# A nanobody on TraW: reading an interface edit by edit

Target: Conjugative transfer protein TraW, from Vibrio coralliirubri MLVFFDARDARQRRFASEYQNAKPIKWVLTGGSPNQMATLLKARMYFAQQGFLTEKLNITHVPAIAYQEGTRWRIDEVNVSGLLPLAREP

Starting nanobody, the first running best: QVQLVESGGGLVQAGGSLRLSCAASGRSISRYTMAWFRQAPGKEREFVAAVGRSGYTLYADSVKGRFTISRDNAKNTVFLQMNSLKPEDTAVYYCAAGRRVPLLRPEENYAYWGQGTQVTVSS

Structure prediction before any mutation:
């Protein structure tokens, strides 16, 4: 499954640091530093170059969770507005 | 071990509101993702909403904008505020706890389940 988020957003970093699923996650950045997030999540970061993948999947808000259900992709949008931001950078 | 007990179900007219509660005991829910699922007669159990440990939320498309999940870790309780109810919201509603959010199969990510509370929305 794919999880899209903007690592420039502290609430989205908080979400990514806490989100888990039984299926393996491929993390897709829409912005921010892949190196910092790879260290924080202990995972490879993929980058959505210039929004092509997000436009093809019709992802209009991030964080978003994209996964295959049957023959279709489902997109679930996550609300992070109530989160306390992850501690400001180093 | 976490034990979950749902309450607040009942009969309500279409367009009405209802608030479900899920009281947890045995352990604090502070480390768990909490979720609501529902099962209508003759259908498979489906995801409704989840709230993460830090408060992020996720909703099924069918309830987005109408339902609000929340948690109160001090009271060891999870809530589901259901507004603008429709007859198709009629189901048994289950509270669940786990470390992960299910996207395909609820039992993959949730280890603890309540017994359910019936919600019936009349037209």
């Amino acid at each position: 499954m794919l999880v899209f988020f903007d690592a420039r957003d502290a609430r989205q970093r908080r979400f990514a640091s806490e989100y888990q699923n039984a299926k393996p996650i491929k993390w897709v950045l829409t912005g921010g530093s892949p190196n910092q997030m790879a260290t924080l999540l202990k995972a490879r970061m993929y980058f959505a170059q210039q929004g092509f993948l997000t436009e093809k999947l019709n992802i209009t808000h991030v964080p978003a969770i994209a996964y295959q259900e049957g023959t279709r992709w489902r997109i679930d949008e996550v609300n992070v507005s109530g989160l306390l931001p992850l501690a400001r950078e180093p | 071990q976490v034990q979950l007990v749902e309450s607040g179900g009942g009969l309500v007219q279409a367009g009405g509101s209802l608030r479900l509660s899920c009281a947890a005991s045995g352990r604090s829910i502070s480390r768990y993702t909490m979720a609501w699922f529902r099962q209508a007669p003759g259908k498979e159990r489906e995801f409704v909403a989840a709230v993460g440990r830090s408060g992020y939320t996720l909703y099924a498309d069918s309830v987005k904008g109408r339902f609000t999940i929340s948690r109160d870790n001090a009271k060891n309780t999870v809530f589901l505020q259901m507004n603008s109810l429709k007859p198709e919201d009629t189901a048994v509603y289950y509270c669940a706890a786990g470390r992960r959010v299910p996207l395909l199969r609820p039992e993959e990510n949730y280890a603890y389940w309540g017994q359910g509370t019936q919600v019936t929305v009349s037209s």

Structures and outcomes alike are computed by a predictive model, not measured in an assay, so whether any of these designs really binds is unknown. Residues are numbered sequentially along each chain shown, not by an antibody scheme.

## CDR2 and the facing stretch of CDR3

Q: Could you check whether G55Q, L58G and V101I together give the target a stronger partner than the running best?

A: No, a much weaker one is predicted, and the running best stays. In it, the binder's Leu58 packs on target Asp76, Gly55 lightly touches Leu83, and Val101 brushes Tyr19, Gln20 and Asn21. The variant has no reliable placement, so its new contacts cannot be read. One likely factor is that Gly58 has no side chain to cover Asp76.

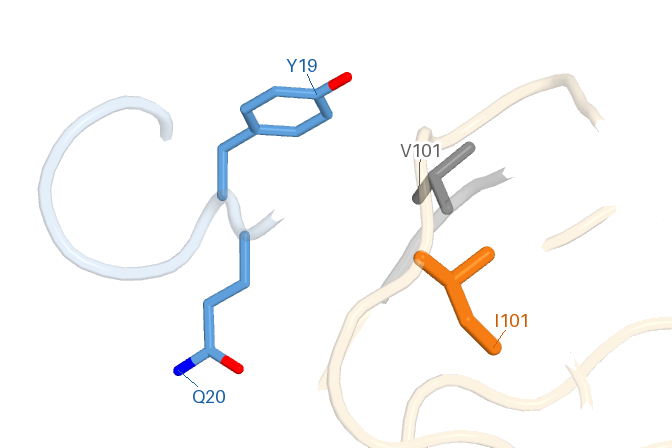
Close-up of V101I, with the old side chain gray, the new one orange, and target residues Tyr19 and Gln20 blue. Dashes in these pictures mark polar contacts in a single prediction; the description keeps to bonds found in a majority of the models.

Q: What is the net effect on binding when the running best is altered to give the S54R, T57N, L58I, L103W variant?

A: A large net loss in predicted binding; nothing is carried forward. Before the edits, binder Ser54 hydrogen-bonds to target Glu18, Thr57 pairs backbone to backbone with Asn79, Leu58 packs on Asp76, and Leu103 packs on Met1 and Tyr67. Afterwards the model cannot settle where the binder sits. Arg54 is much larger than Ser54 and may crowd its surroundings, though four edits share the blame.

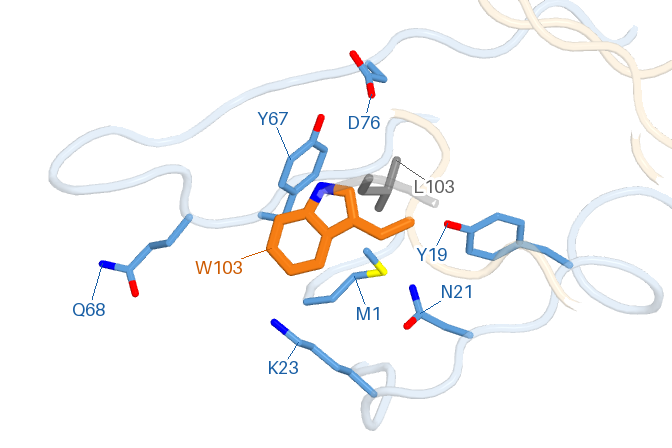
Close-up of L103W, with target residues Met1, Tyr19, Asn21, Lys23, Tyr67, Gln68 and Asp76.

Q: Does the combination R53K, S54W, T57S, L58R improve complementarity at the interface with the target?

A: No, binding is predicted to worsen greatly, and the running best stands. All four edits fall in CDR2, where the side chain of binder Arg53 hydrogen-bonds to the backbone of target Glu18, beside the Ser54, Thr57 and Leu58 contacts already described. No dependable pose replaces them. The bulk of Trp54 is a plausible problem where a small serine sat, but the variant does not isolate it.

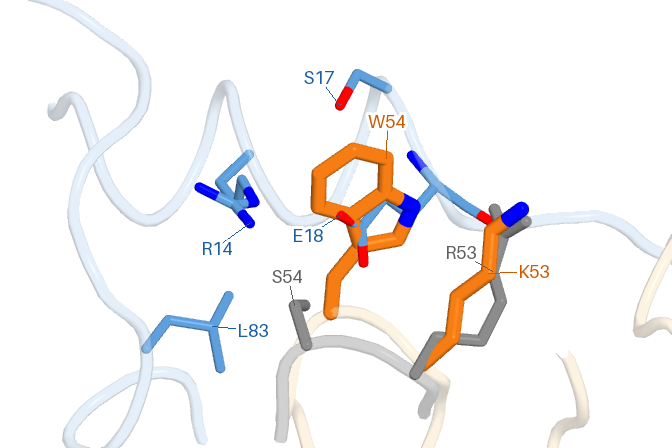
Close-up of S54W and R53K, the variant laid onto the earlier design's pose, with target residues Arg14, Ser17, Glu18 and Leu83.

## CDR3 around position 103

Q: Do T57D, R99Y, R100S and L103F make a stronger partner for the target than the running best?

A: No, a far weaker one by prediction, so the edits are dropped. Binder Arg99 has no steady target contact to lose and Arg100 only grazes Gln20, whereas Thr57 and Leu103 hold Asn79 and the Met1–Tyr67 patch. The variant's pose is too uncertain to show what Phe103 does. Asp57 may hurt by bringing negative charge to a target strand that already carries Asp76 and Glu77.

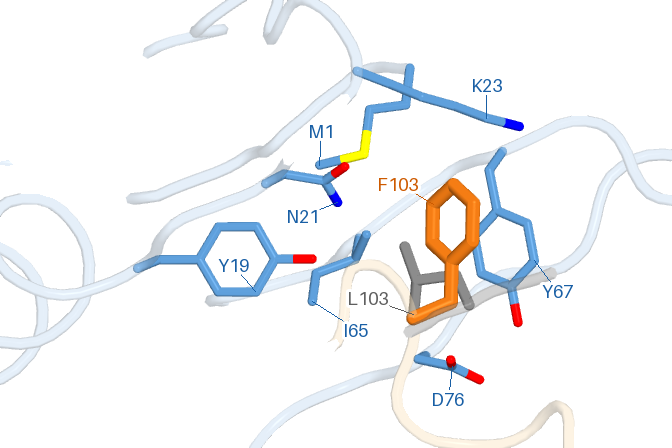
Close-up of L103F, with target residues Met1, Tyr19, Asn21, Lys23, Ile65, Tyr67 and Asp76.

Q: What happens to binding, on balance, when the running best takes on R53I, L103V, L104H and N109I?

A: A large net loss is predicted, and the running best is kept. Binder Leu104 and Asn109 have no steady contact with the target, so the visible stakes are Arg53's bond to Glu18 and Leu103's packing on Met1 and Tyr67. Neither can be traced in the variant, which lacks a trustworthy pose. Val103 is smaller than leucine and probably covers less of that patch.

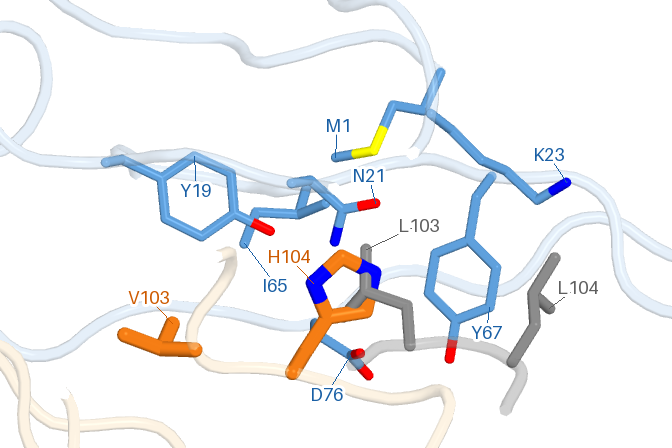
Close-up of L103V and L104H, the variant laid onto the earlier design's pose, with target residues Met1, Tyr19, Asn21, Lys23, Ile65, Tyr67 and Asp76.

Q: Does pairing V101Q with L103H improve complementarity at the interface?

A: No, predicted binding worsens, and neither edit is kept. Yet binder Gln101 packs on target Gln20, Asn21 and Ala22, where Val101 made only light contact, and His103 still packs on Met1 and Tyr67. The contacts do not explain the loss.

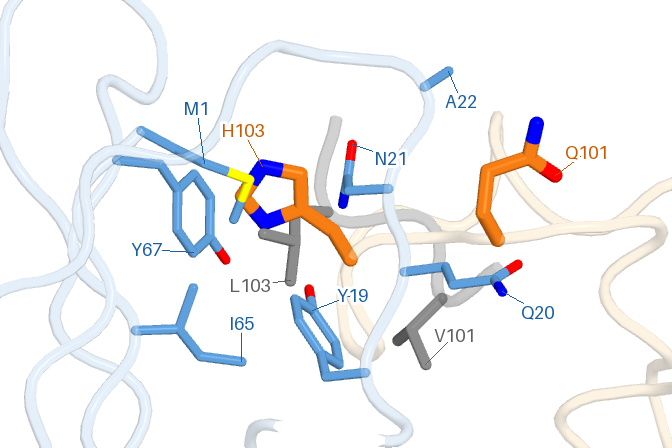
Close-up of L103H and V101Q, with target residues Met1, Tyr19, Gln20, Asn21, Ala22, Ile65 and Tyr67.

Q: Is the target given a stronger partner by R53P, T57I, L103Y and P106R?

A: Yes, a stronger partner is predicted, and all four edits enter the running best. Binder Pro53 packs on target Glu18 in place of arginine's hydrogen bond, and Ile57 keeps the backbone pairing with Asn79. Tyr103 holds Met1 and Tyr67 and adds Lys23, while Arg106 lightly touches Tyr67, Gln68 and Glu69, where Pro106 had no steady contact. Ser54 also gains packing on Leu83, and Pro102 on Lys23. Tyrosine's larger side chain may help it reach more of the target, but the gain belongs to the set.

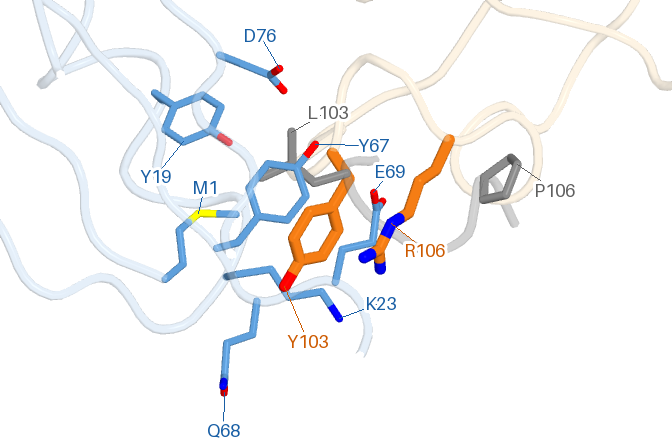
Close-up of L103Y and P106R, with target residues Met1, Tyr19, Lys23, Tyr67, Gln68, Glu69 and Asp76.

## CDR2 against the Phe15–Glu18 helix

Q: What is the net effect on binding of the S54F, Y56E variant?

A: A net loss in predicted binding; the running best is unchanged. There, binder Ser54 hydrogen-bonds to target Glu18 through both backbone and side chain and packs on Arg14 and Leu83, while Tyr56 packs on Phe15, Glu18 and Val78. The variant adopts a different pose: Phe54 packs on Gln49, and Glu56 hydrogen-bonds to Gln49 and packs on it and Phe52. Glu56 would put a negative charge near Glu18 in the old pose, which may favor the move.

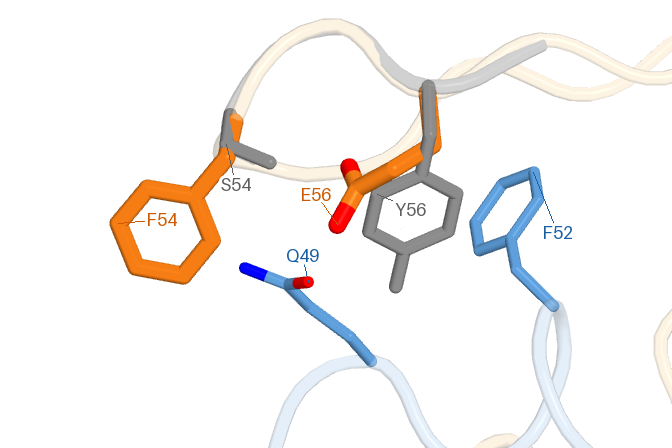
Close-up of Y56E and S54F, the old binder laid onto the new pose, with target residues Gln49 and Phe52.

## Position 100 and the Gln20–Ala22 loop

Q: Do R100V and N109S improve complementarity with the target?

A: Yes, binding is predicted to improve, and both edits are carried forward. Binder Arg100 only grazed target Asn21; Val100 packs on Asn21 and Ala22. Position 109 has no steady contact before or after, and Pro102 loses its packing on Lys23. Valine's nonpolar side chain may suit Ala22, though the two edits were not separated.

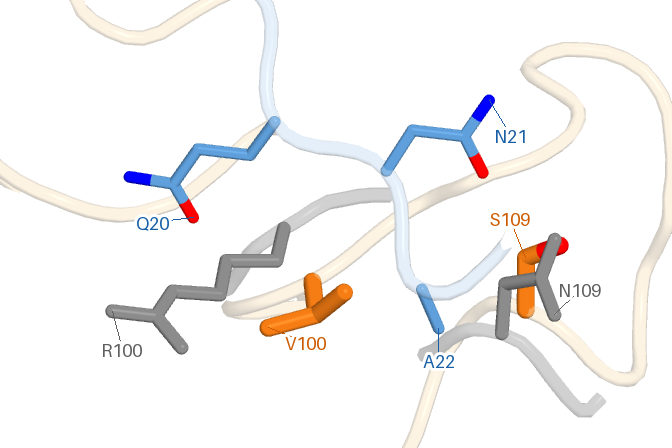
Close-up of R100V and N109S, with target residues Gln20, Asn21 and Ala22.

Q: With S54G, V100R and E107P, does the running best become a stronger partner?

A: Yes, by prediction, and all three edits are kept, returning arginine to position 100. Arg100 now packs on target Gln20 and Asn21, its side chain hydrogen-bonds to the backbone of Asn21, and its backbone pairs with that of Ala22. Gly54 gives up serine's hydrogen bond to Glu18 and only skims Glu18, Gly82 and Leu83. Position 107 has no steady contact either way. Binder Tyr56 trades Val78 for Leu83, and Pro102 packs on Asn21 and Lys23. Arginine's long polar side chain plausibly accounts for part of the gain.

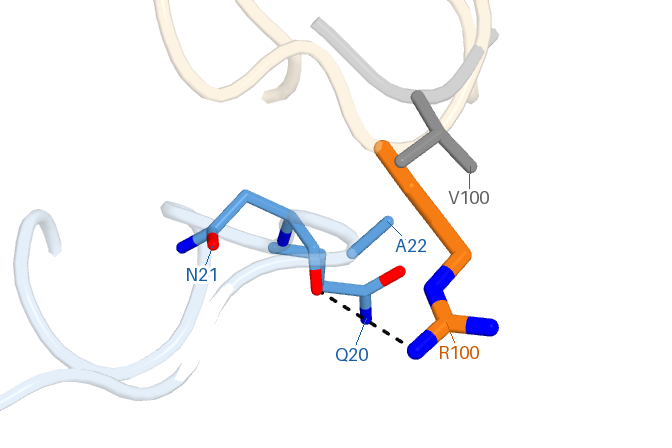
Close-up of V100R, with target residues Gln20, Asn21 and Ala22.

## Charged and aromatic anchors

Q: What does the R31Y, Y56R, L58I, R105S variant do to binding overall?

A: It brings a large net loss in predicted binding and is set aside. In the running best, binder Arg31 forms a salt bridge with target Glu18, and Arg105 forms one with Asp76 while packing on Asp76 and Arg74, despite the like charge of Arg74. Tyr56 packs on Phe15, Glu18, Tyr19 and Leu83, and Leu58 on Asp76. The variant has no dependable pose. Removing two positive charges that face acidic residues is a likely contributor.

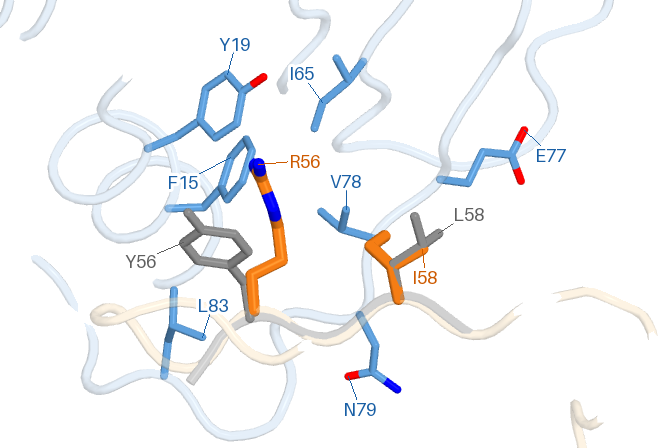
Close-up of Y56R and L58I, the variant laid onto the earlier design's pose, with target residues Phe15, Tyr19, Ile65, Glu77, Val78, Asn79 and Leu83.

## CDR3 from position 100 to 105

Q: Does the R100G, V101P, L104V set improve the fit to the target?

A: No, predicted binding worsens greatly, and the running best stays. Binder Gly100 has no steady contact, so arginine's bonds to Asn21 and Ala22 vanish. Pro101 packs on target Tyr19 but loses valine's backbone pairing with Gln20. Val104 also packs on Tyr19, where Leu104 lightly touched Ile65 and Val78. Tyr103 leaves Lys23, and Arg106 loses a salt bridge with Glu69. New contacts from Gly54 to Glu18, Tyr56 to Val78 and Pro102 to Met1 do not compensate. Glycine has no side chain to do arginine's work, which probably matters.

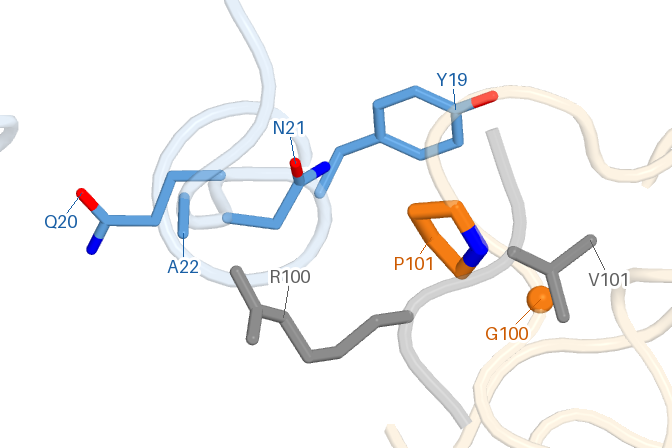
Close-up of V101P and R100G, with target residues Tyr19, Gln20, Asn21 and Ala22.

Q: Would R100S with P102R give the target a stronger partner?

A: No, a weaker one is predicted, and neither edit is kept. Binder Ser100 packs only on target Asn21. Arg102 keeps the backbone hydrogen bond to Tyr19, packs on Met1 and Ala22, and adds side-chain bonds to the backbone of Lys23 and Pro24. Meanwhile Tyr56 loses Glu18 and Tyr19, and Tyr103 loses Lys23. Serine is probably too short to replace Arg100.

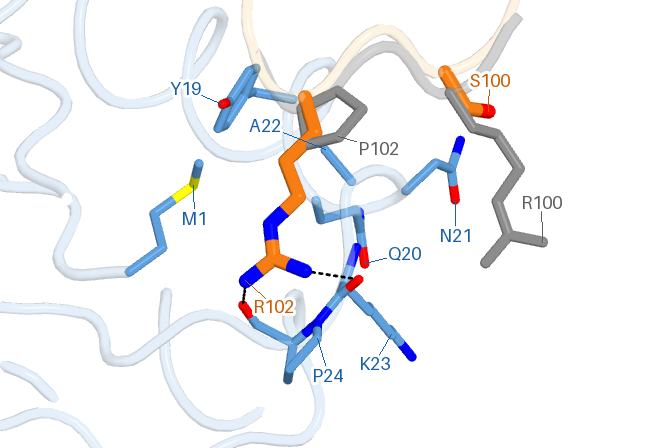
Close-up of P102R and R100S, with target residues Met1, Tyr19, Gln20, Asn21, Ala22, Lys23 and Pro24.

Q: What is the net effect when R100Y, Y103I and R105W are combined?

A: A large net loss in predicted binding, leaving the running best as it was. Binder Tyr100 finds no steady contact, and Ile103 only skims target Met1, Tyr19 and Lys23. Trp105 hydrogen-bonds to Tyr67 and Asp76 and packs on Tyr67 and Arg74. Tyr56 gains Val78, but Arg106 now sits near the like-charged Lys23. Neutral tryptophan cannot form Arg105's salt bridge with Asp76, a plausible part of the cost.

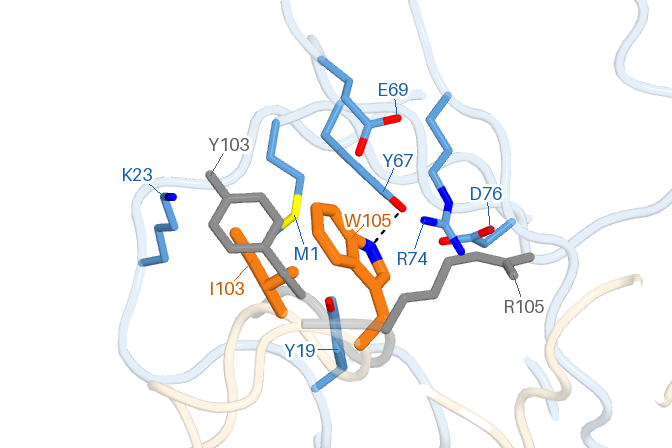
Close-up of R105W and Y103I, with target residues Met1, Tyr19, Lys23, Tyr67, Glu69, Arg74 and Asp76.

## CDR2 and CDR3 together

Q: Do P53R, I57T and Y103L, which restore three starting residues, improve complementarity?

A: No, binding is predicted to worsen by a wide margin, so they are not adopted. Binder Arg53 regains its side-chain bond to the backbone of target Glu18, and Thr57 keeps the Asn79 pairing. Leu103, however, packs only on Tyr67, without Met1 or Lys23; Tyr56 loses Glu18 and Arg100 loses Gln20. Leucine's smaller side chain likely covers less here.

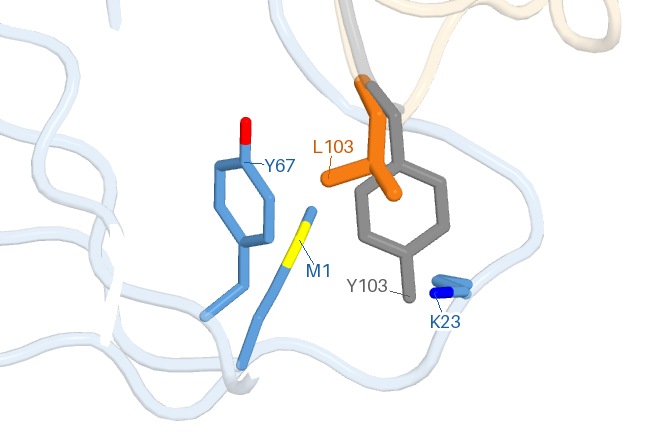
Close-up of Y103L, with target residues Met1, Lys23 and Tyr67.

Q: Is a stronger partner made by P53I, I57N, V101G and R105Y?

A: No, a much weaker one is predicted, and the running best holds. Binder Ile53 has no steady contact; Asn57 keeps the backbone pairing with target Asn79 and packs on it. Gly101 loses the Gln20 pairing, and Tyr105 packs on Tyr67, Glu69 and Arg74 and hydrogen-bonds to Glu69. Lys64 gains a salt bridge with Glu77 and Tyr56 gains Val78, but Tyr56 leaves Glu18 and Pro102 loses Tyr19 and Asn21. Losing Arg105's charge opposite Asp76 may outweigh the additions.

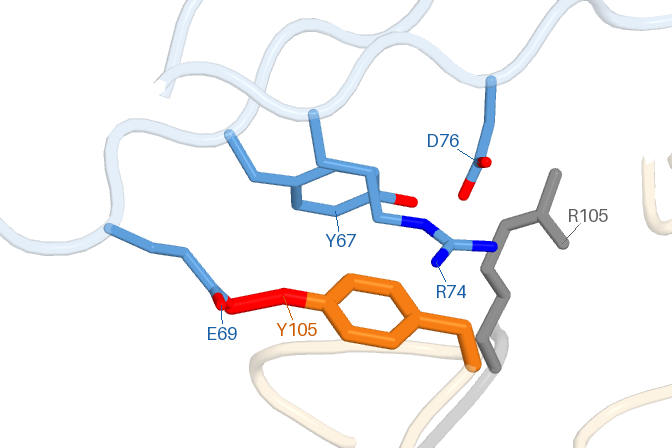
Close-up of R105Y, with target residues Tyr67, Glu69, Arg74 and Asp76.

## The design that remains

The overall best is the variant that brought in S54G, V100R and E107P, on top of the edits kept before it. It is predicted to be far better than the start, from which it differs by R53P, S54G, T57I, L103Y, P106R, E107P and N109S.

Final nanobody: QVQLVESGGGLVQAGGSLRLSCAASGRSISRYTMAWFRQAPGKEREFVAAVGPGGYILYADSVKGRFTISRDNAKNTVFLQMNSLKPEDTAVYYCAAGRRVPYLRRPESYAYWGQGTQVTVSS

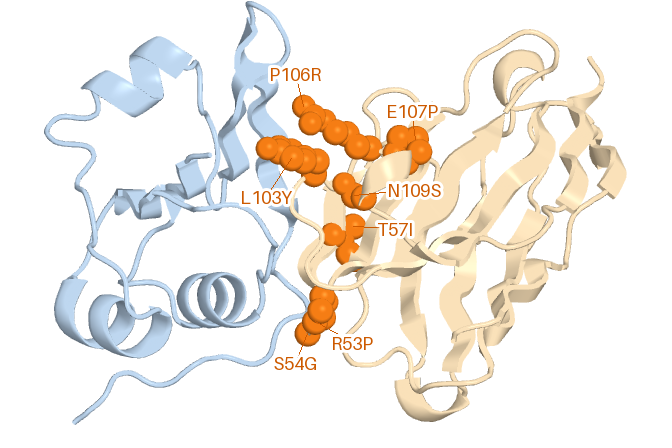
The whole final complex, target pale blue and binder pale orange, with the side chains that differ from the start as orange spheres.

## What this target wants from a binder

The predictions favor positive charge opposite the target's acids: binder Arg31 for Glu18, Arg105 for Asp76 and Arg106 for Glu69. Every variant that replaces Arg105 loses heavily, though always alongside other edits.

In CDR2, they favor an aromatic Tyr56 against Phe15, Glu18, Tyr19 and Leu83, with Leu58 on Asp76. Position 54 seems to want a small residue: glycine arrives with a gain, while arginine, tryptophan and phenylalanine all arrive with losses. At 57, the backbone pairing with Asn79 survives as threonine, isoleucine or asparagine, so that bond alone does not separate good variants from poor ones.

In CDR3, Tyr103 suits the Met1, Lys23 and Tyr67 patch; smaller Leu103 and Ile103 hold it less well. Other aromatics there came with losses, so a ring alone is no guarantee. Arg100 is favored in the final setting, although valine also once came with a gain; glycine, serine and tyrosine did not. Val101 and Pro102 are best left alone, since every variant changing either one fares worse.

What to avoid, then, is bulk at 54, negative charge at 56, and neutral residues at 105. Because edits always came in groups, each of these is a lead to test singly, not a settled rule.